The target is elongation factor Tu from Clostridia, possibly a single domain of it: MDRKEIERGQVLAKPGSIKPHTKFNAEVYVLTKEEGGRHTPFFNGYRPQFYFRTTDVTGVAHLPEGVEMVMPGDNVKISIDLITPIAIEEGLRFAIREGGRTVGAGVVTGVRE

The starting binder is a nanobody: EVQLVESGGGLVQAGGSLRLSCAASGFTVSSYNMGWYRQAPGKQRVVVASILSDGETFYPDSVKGRFTISRDNAKNTVYLQMNSLKPEDTAVYYCAKKPTGRESFFHHWGQGTQVTVSS

Here is the predicted structure of the unmutated complex.
Amino acid sequence: MDRKEIERGQVLAKPGSIKPHTKFNAEVYVLTKEEGGRHTPFFNGYRPQFYFRTTDVTGVAHLPEGVEMVMPGDNVKISIDLITPIAIEEGLRFAIREGGRTVGAGVVTGVRE
Amino acid sequence: EVQLVESGGGLVQAGGSLRLSCAASGFTVSSYNMGWYRQAPGKQRVVVASILSDGETFYPDSVKGRFTISRDNAKNTVYLQMNSLKPEDTAVYYCAKKPTGRESFFHHWGQGTQVTVSS
Repeated sequence: MDRKEIERGQVLAKPGSIKPHTKFNAEVYVLTKEEGGRHTPFFNGYRPQFYFRTTDVTGVAHLPEGVEMVMPGDNVKISIDLITPIAIEEGLRFAIREGGRTVGAGVVTGVRE
Repeated sequence: EVQLVESGGGLVQAGGSLRLSCAASGFTVSSYNMGWYRQAPGKQRVVVASILSDGETFYPDSVKGRFTISRDNAKNTVYLQMNSLKPEDTAVYYCAKKPTGRESFFHHWGQGTQVTVSS
């Protein structure tokens, strides 16, 4: 297996360690407008790109019970459902992007699938 | 030094009203995005109202139409008018100065004011 195949985002699951998933939980920080992020809030069902390693994947953010709105500058725990499986494990960091612009950053806290 | 002092909390019967005040010092409230957050026991702190420096406001659906954020720039004070209160509104309410640029990782919070809504 060459480096190019590994770097192309093919399933990177090692035996017994990393598997492809579509559903995970994360803790995220939402960048302020001054940090280059959003000016306005997002709500349950927000559908940005989640940037893992070298790949953007569209997904849906689900806010926890009692959290209806997230403002720039907030930290929040969210559940994410990706439209495409990707190799994910607890501790993996990712960016949240809109049109190639980073609007947030997160860390996987658990896999749900 | 940035300071935020919340007041106006208390015990109120369901259906009642309260007006919270957030007296600010060390900065001009109209130059920043400001917010009211609440935290119920065992829950995370969540935003219930925001007012941006340009005056635009945002509310989650659970309080929209019942809560109104406003500011009095002459008094350097932010308010939260809470009407038609429900037991689920019971929480500690915090005023926040939202981060900007160099302050991007640091909210300024008040000490909070308790709101308890009895059924």

The site lies mostly on target loops. Binder Val47, Ser50 and Phe58 cover a hydrophobic patch formed by target Met69 and Met71, while binder Ser62 and Lys98 meet the acidic target residues Glu68 and Asp74. Numbering is sequential along each chain and follows no antibody scheme.

All structures are computed, and every verdict on binding comes from a predicted interface score, not a measurement. Each mutant is compared with the baseline, the best design so far.

## Ser50Met and Tyr59Ile

In the binder's CDR2, Ser50 rests against target Met71 and Tyr59 grazes target Met69. The mutant ranks worse. It cannot be placed reliably on the target, so its contacts are unknown. Methionine may crowd Met71, but either swap could be responsible.

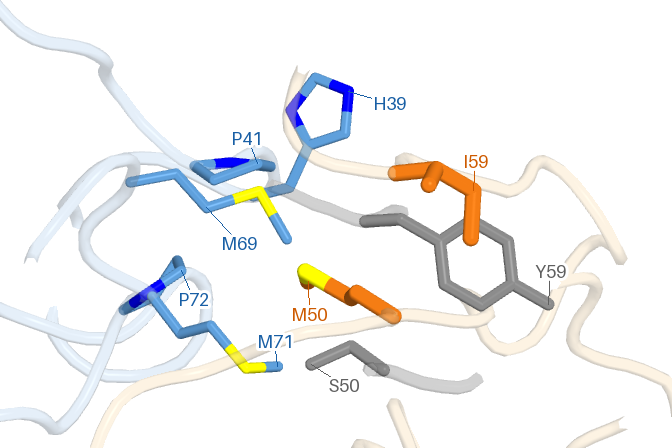
Ser50Met and Tyr59Ile near target Met69 and Met71, with old side chains gray, new ones orange and target residues blue. Throughout, dashed lines are the polar contacts of just the one model drawn; some don't hold up in repeat predictions, and the text doesn't count them.

## Ser50Asn and Leu52Phe

Binder Ser50, beside target Met71, now changes along with Leu52, which touches target His39. The modelled interface improves, and both swaps enter the baseline. Asn50 keeps the Met71 contact, while Phe52 spans target Lys33, His39, Met71 and Pro72. Binder Asn33 also gains a hydrogen bond to target Glu34. The broad ring probably fills this surface better than leucine, though its effect cannot be separated from Asn50's.

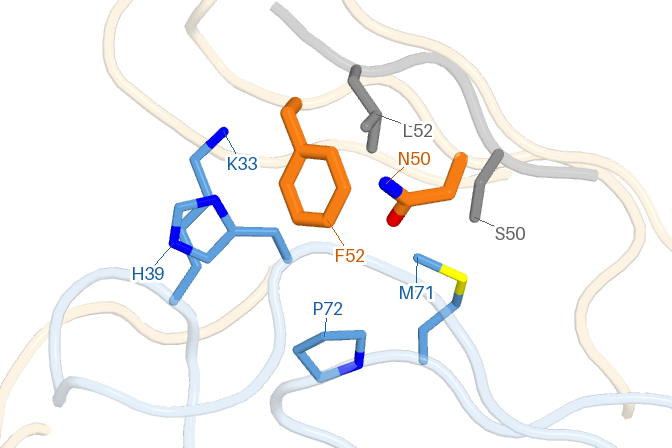
Leu52Phe and Ser50Asn with target Lys33, His39, Met71 and Pro72.

## Phe52Trp and Ser53Glu

These swaps enlarge that ring and put a charge in place of Ser53, which skims target Glu34. Together they are predicted to weaken binding. Trp52 loses target His39, and hydrogen bonds to target Glu34 and Glu65 disappear. Glu53 forms a salt bridge with target Lys33 but also lies near Glu34, where repulsion may offset the gain.

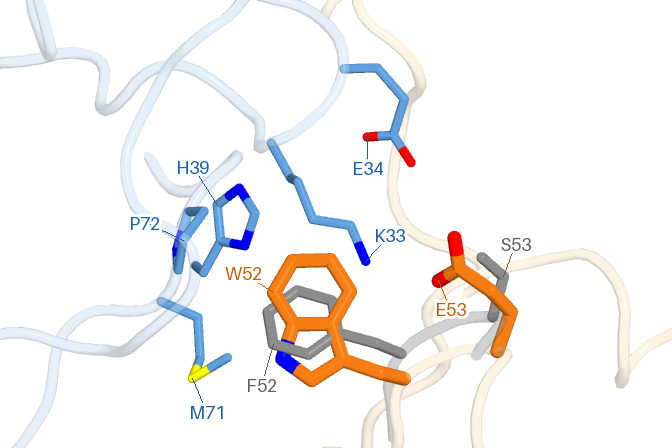
Phe52Trp and Ser53Glu with target Lys33, Glu34 and His39.

## Phe58Leu and Lys98Phe

Binder Phe58 lies across target Thr40, Pro41 and Met71, and Lys98, in CDR3, forms a salt bridge with target Asp74. This mutant ranks far worse, with no dependable binding geometry. Leucine offers less surface than the ring, and phenylalanine cannot pair with a carboxylate, so both swaps may contribute.

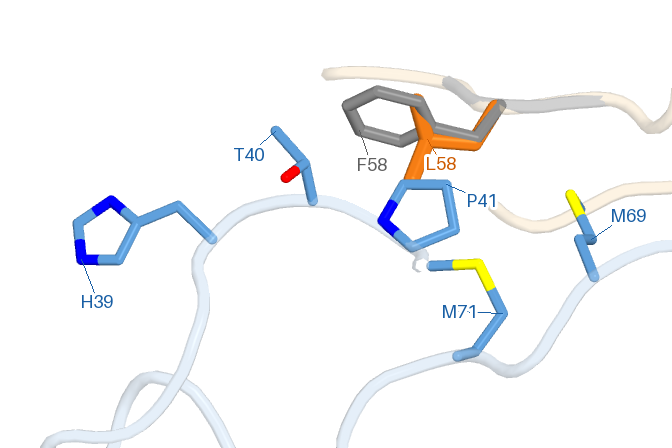
Phe58Leu with target Thr40, Pro41 and Met71.

## Tyr59Phe and Lys98Asn

Binder Tyr59, at the edge of target Met69, loses its hydroxyl, while Lys98, the partner of target Asp74, becomes shorter and neutral. The pair is predicted to be severely damaging, and the model settles on no clear complex. Losing the salt bridge seems the likelier cause, since Tyr59 makes so little contact.

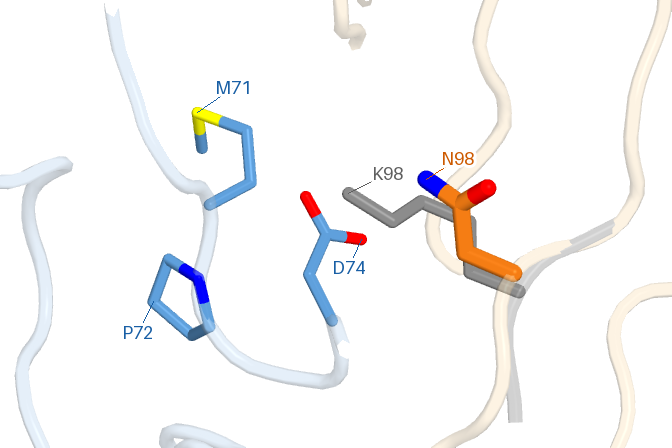
Lys98Asn with target Met71, Pro72 and Asp74.

## Asn50Gly and Phe58Leu

Both binder residues touch target Met71, and both swaps shrink them. The modelled interface deteriorates sharply, leaving the nanobody's placement uncertain. The methionine may be left poorly covered, and glycine could also loosen CDR2.

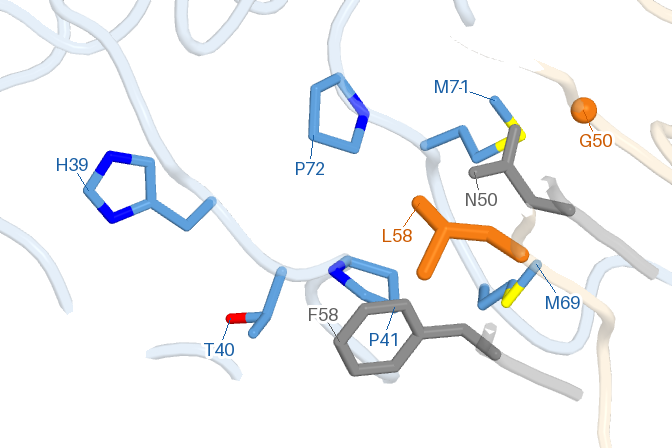
Phe58Leu and Asn50Gly around target Pro41 and Met71.

## Arg102Asn and Phe105Tyr

In CDR3, Arg102 brushes target Glu35, and Phe105 lightly meets target Tyr29 and Asn75. The swaps are predicted to be tolerated, ranking about level, and the baseline stays. Asn102 makes no lasting contact, while Tyr105 settles against Tyr29. Elsewhere, hydrogen bonds are both gained and lost, which may balance out.

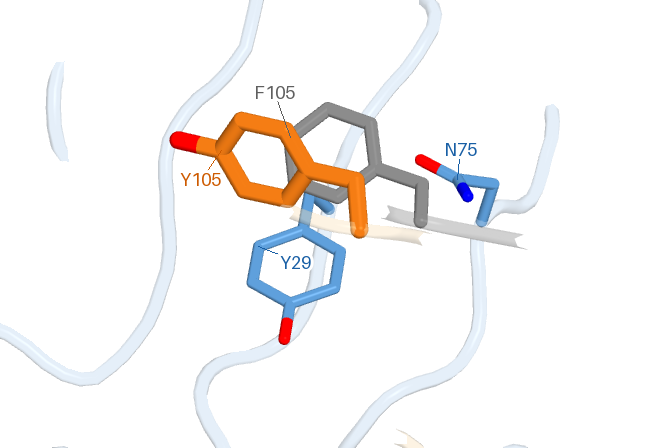
Phe105Tyr with target Tyr29 and Asn75.

## Asn50Phe and Phe52Glu

A ring replaces binder Asn50 beside target Met71, and an acid replaces Phe52, which covers target Lys33, His39, Met71 and Pro72. The result is inferior by the score. Phe50 still touches Met71, but Glu52 only grazes His39. A ring at 50 apparently cannot make up for the packing lost at 52.

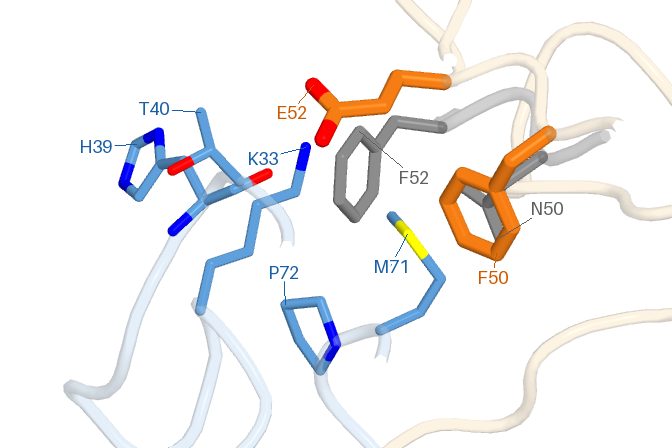
Phe52Glu and Asn50Phe with target Lys33, His39, Met71 and Pro72.

## Phe105Arg and Phe106Gly

Two CDR3 rings are replaced: Phe105, marginally in contact with target Tyr29 and Asn75, and Phe106, which has no stable target partner. The mutant ranks better and becomes the baseline. Neither new residue steadily touches the target, and binder Gln44 loses its hydrogen bond to the backbone of target Glu65, so the contacts do not explain the gain.

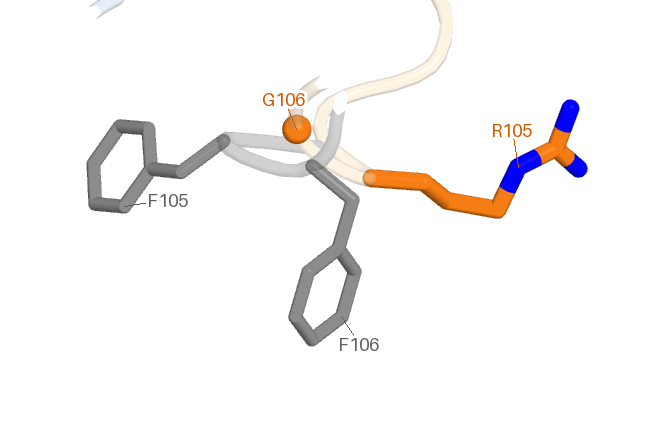
Phe105Arg and Phe106Gly, with no target residue near enough to draw.

## Ser53Pro and Arg102Leu

Neither Ser53 nor Arg102 consistently reaches the target in this baseline. Swapping them is predicted to weaken binding greatly. Pro53 stays out of contact and Leu102 just reaches target Glu35. Binder Phe58 gains target Met69, but binder Phe52 and Asp54 let go of target Lys33, and binder Asn33 loses target Glu34. Proline may distort the CDR2 backbone and displace its neighbours.

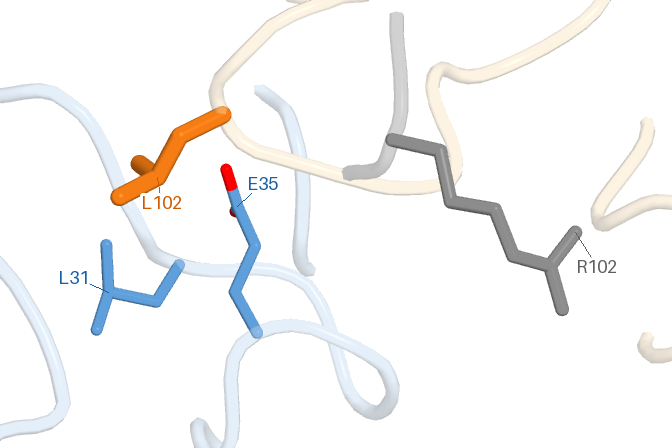
Arg102Leu with target Leu31 and Glu35.

## Thr100Asn and Ser104Tyr

Binder Thr100 skims target Glu35, while Ser104 has no regular contact. The ranking is essentially unchanged, and neither swap is kept. Asn100 brushes target Thr32 and Glu34, and Tyr104 brushes target Tyr29, probably too lightly to matter.

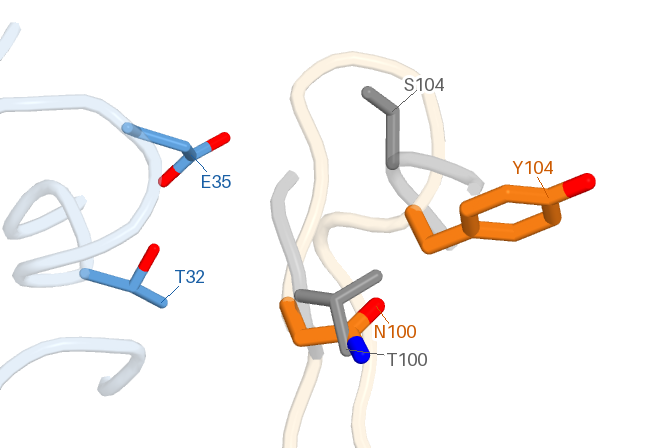
Thr100Asn and Ser104Tyr with target Thr32 and Glu35.

## Asn50Ser and Arg102Leu

Binder Asn50, against target Met71, reverts to serine, and the unengaged Arg102 becomes leucine. The mutant is far inferior by the score and yields no trustworthy complex. Both mutants carrying Leu102 fall steeply, perhaps because a hydrophobic residue suits this spot poorly, but neither isolates it.

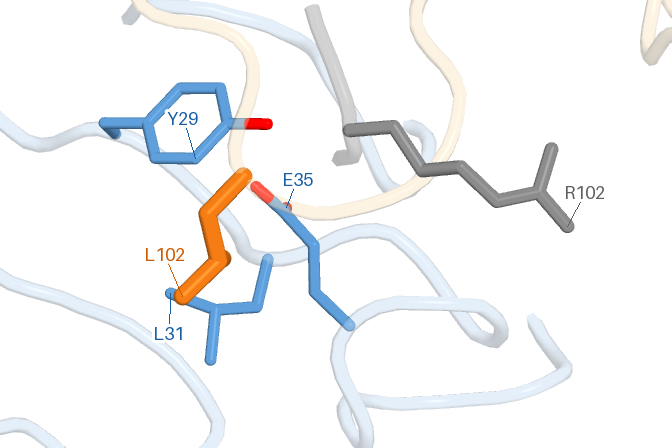
Arg102Leu with target Tyr29, Leu31 and Glu35.

## Asp54Leu and Ser104Thr

Binder Asp54 forms a salt bridge with target Lys33, whereas Ser104 has no steady partner. Predicted binding weakens greatly, and no convincing arrangement emerges. Loss of the charge pair is the more plausible cause, given that a mutant with the much larger tyrosine at 104 is tolerated.

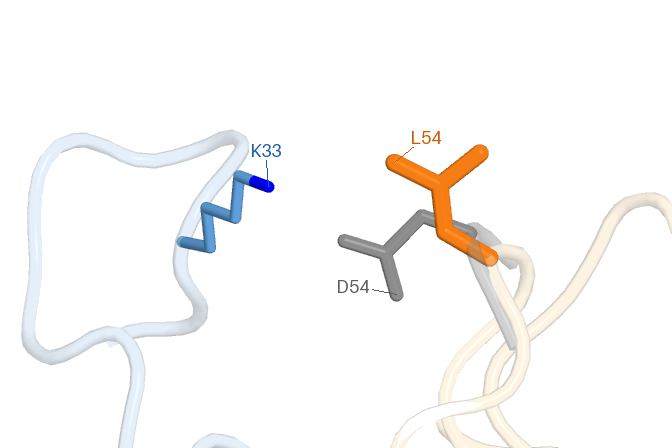
Asp54Leu with target Lys33.

## Thr57Pro and Arg105Phe

Neither Thr57 in CDR2 nor Arg105 in CDR3 holds a persistent target contact. This mutant ranks far worse and has no reliable placement. Earlier baselines accommodate Phe105, so suspicion falls on proline, which could disturb the backbone next to binder Phe58.

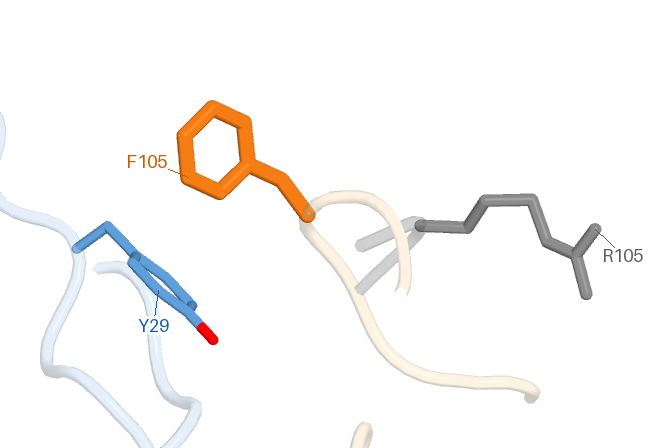
Arg105Phe with target Tyr29.

## Thr28Ser and Asn50Ser

Thr28, in CDR1, does not steadily engage the target, while Asn50 leans on target Met71. The modelled interface deteriorates. Ser50 still meets Met71, but binder Asn33 loses its bond to target Glu34, and target Asp74 loses its packing with binder Tyr37 and its salt bridge with Lys98. Since the swap at 28 is mild, Asn50 may be helping to hold the surrounding interface in register.

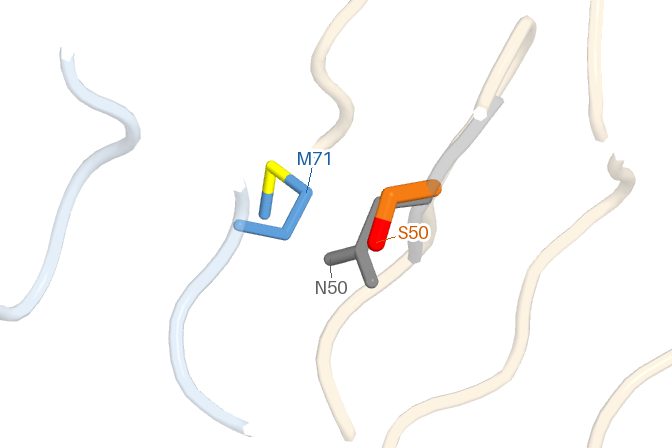
Asn50Ser with target Met71.

## Phe58Ile and Thr100Gly

Binder Phe58 covers target Thr40, Pro41 and Met71, and Thr100 grazes target Glu35. The swaps are predicted to be damaging. Ile58 trades Thr40 for target Met69, and Gly100 just reaches target Glu34. Binder Phe52 slips off target Lys33 and Pro72, and binder Asn33 loses Glu34. The flat ring at 58 may help seat CDR2, although flexibility from glycine could also matter.

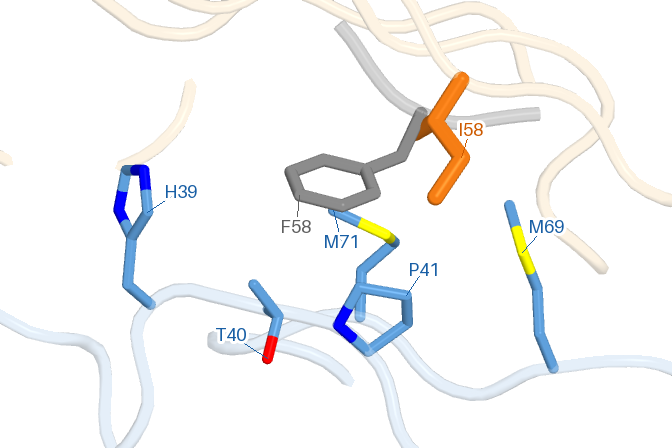
Phe58Ile with target Thr40, Pro41, Met69 and Met71.

## Asn33Thr and Lys98Val

Binder Asn33 hydrogen-bonds to target Glu34, while Lys98 engages target Asp74 and the backbone of Pro72. The mutant ranks far worse, and its position on the target is unresolved. Threonine may not reproduce the asparagine's bond, and valine's side chain can replace neither of lysine's interactions.

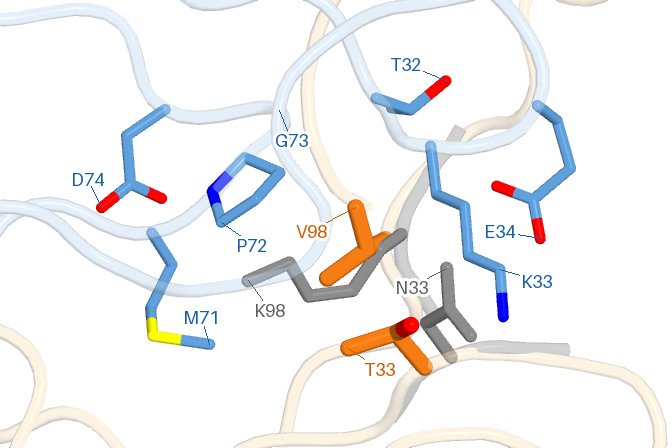
Lys98Val and Asn33Thr with target Glu34, Pro72 and Asp74.

## The final design and what the target wants

The best design carries Ser50Asn, Leu52Phe, Phe105Arg and Phe106Gly: EVQLVESGGGLVQAGGSLRLSCAASGFTVSSYNMGWYRQAPGKQRVVVANIFSDGETFYPDSVKGRFTISRDNAKNTVYLQMNSLKPEDTAVYYCAKKPTGRESRGHHWGQGTQVTVSS

It ranks far better than the starting nanobody, and its interface is predicted with moderate confidence.

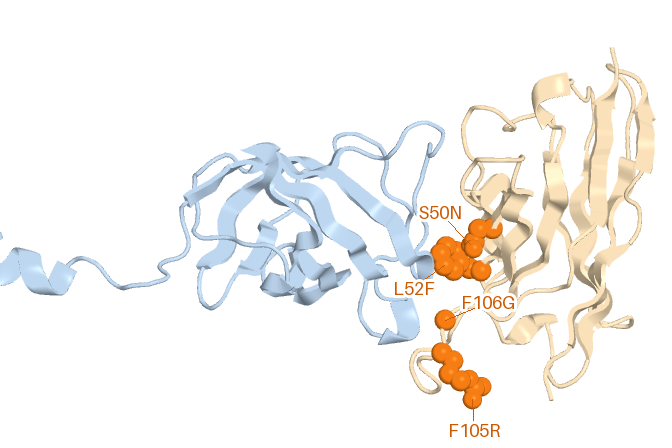
The final complex, with the target pale blue, the binder pale orange and side chains that differ from the start as orange spheres.

Because swaps come in pairs, preferences at single positions are inferences. The predictions favor phenylalanine at binder positions 52 and 58, covering the target surface around His39, Pro41 and Met71, with asparagine at 50. Around this core they favor complementary polar partners: binder Lys98 for target Asp74, binder Asp54 for target Lys33, and binder Asn33 for target Glu34.

The framework contacts, never varied here, extend the modelled interface. Binder Val46, Val47 and Pro60 lie along target Val67 to Met71, Asp61 and Ser62 hydrogen-bond to target Glu68, and Tyr37 bonds to target Asp74.

Binder positions 100 and 104 to 106 appear more permissive, with Arg105 and Gly106 favored together. The predictions argue against removing either salt bridge, replacing the rings at 52 and 58, or introducing proline at 53 or 57, and possibly against leucine at 102.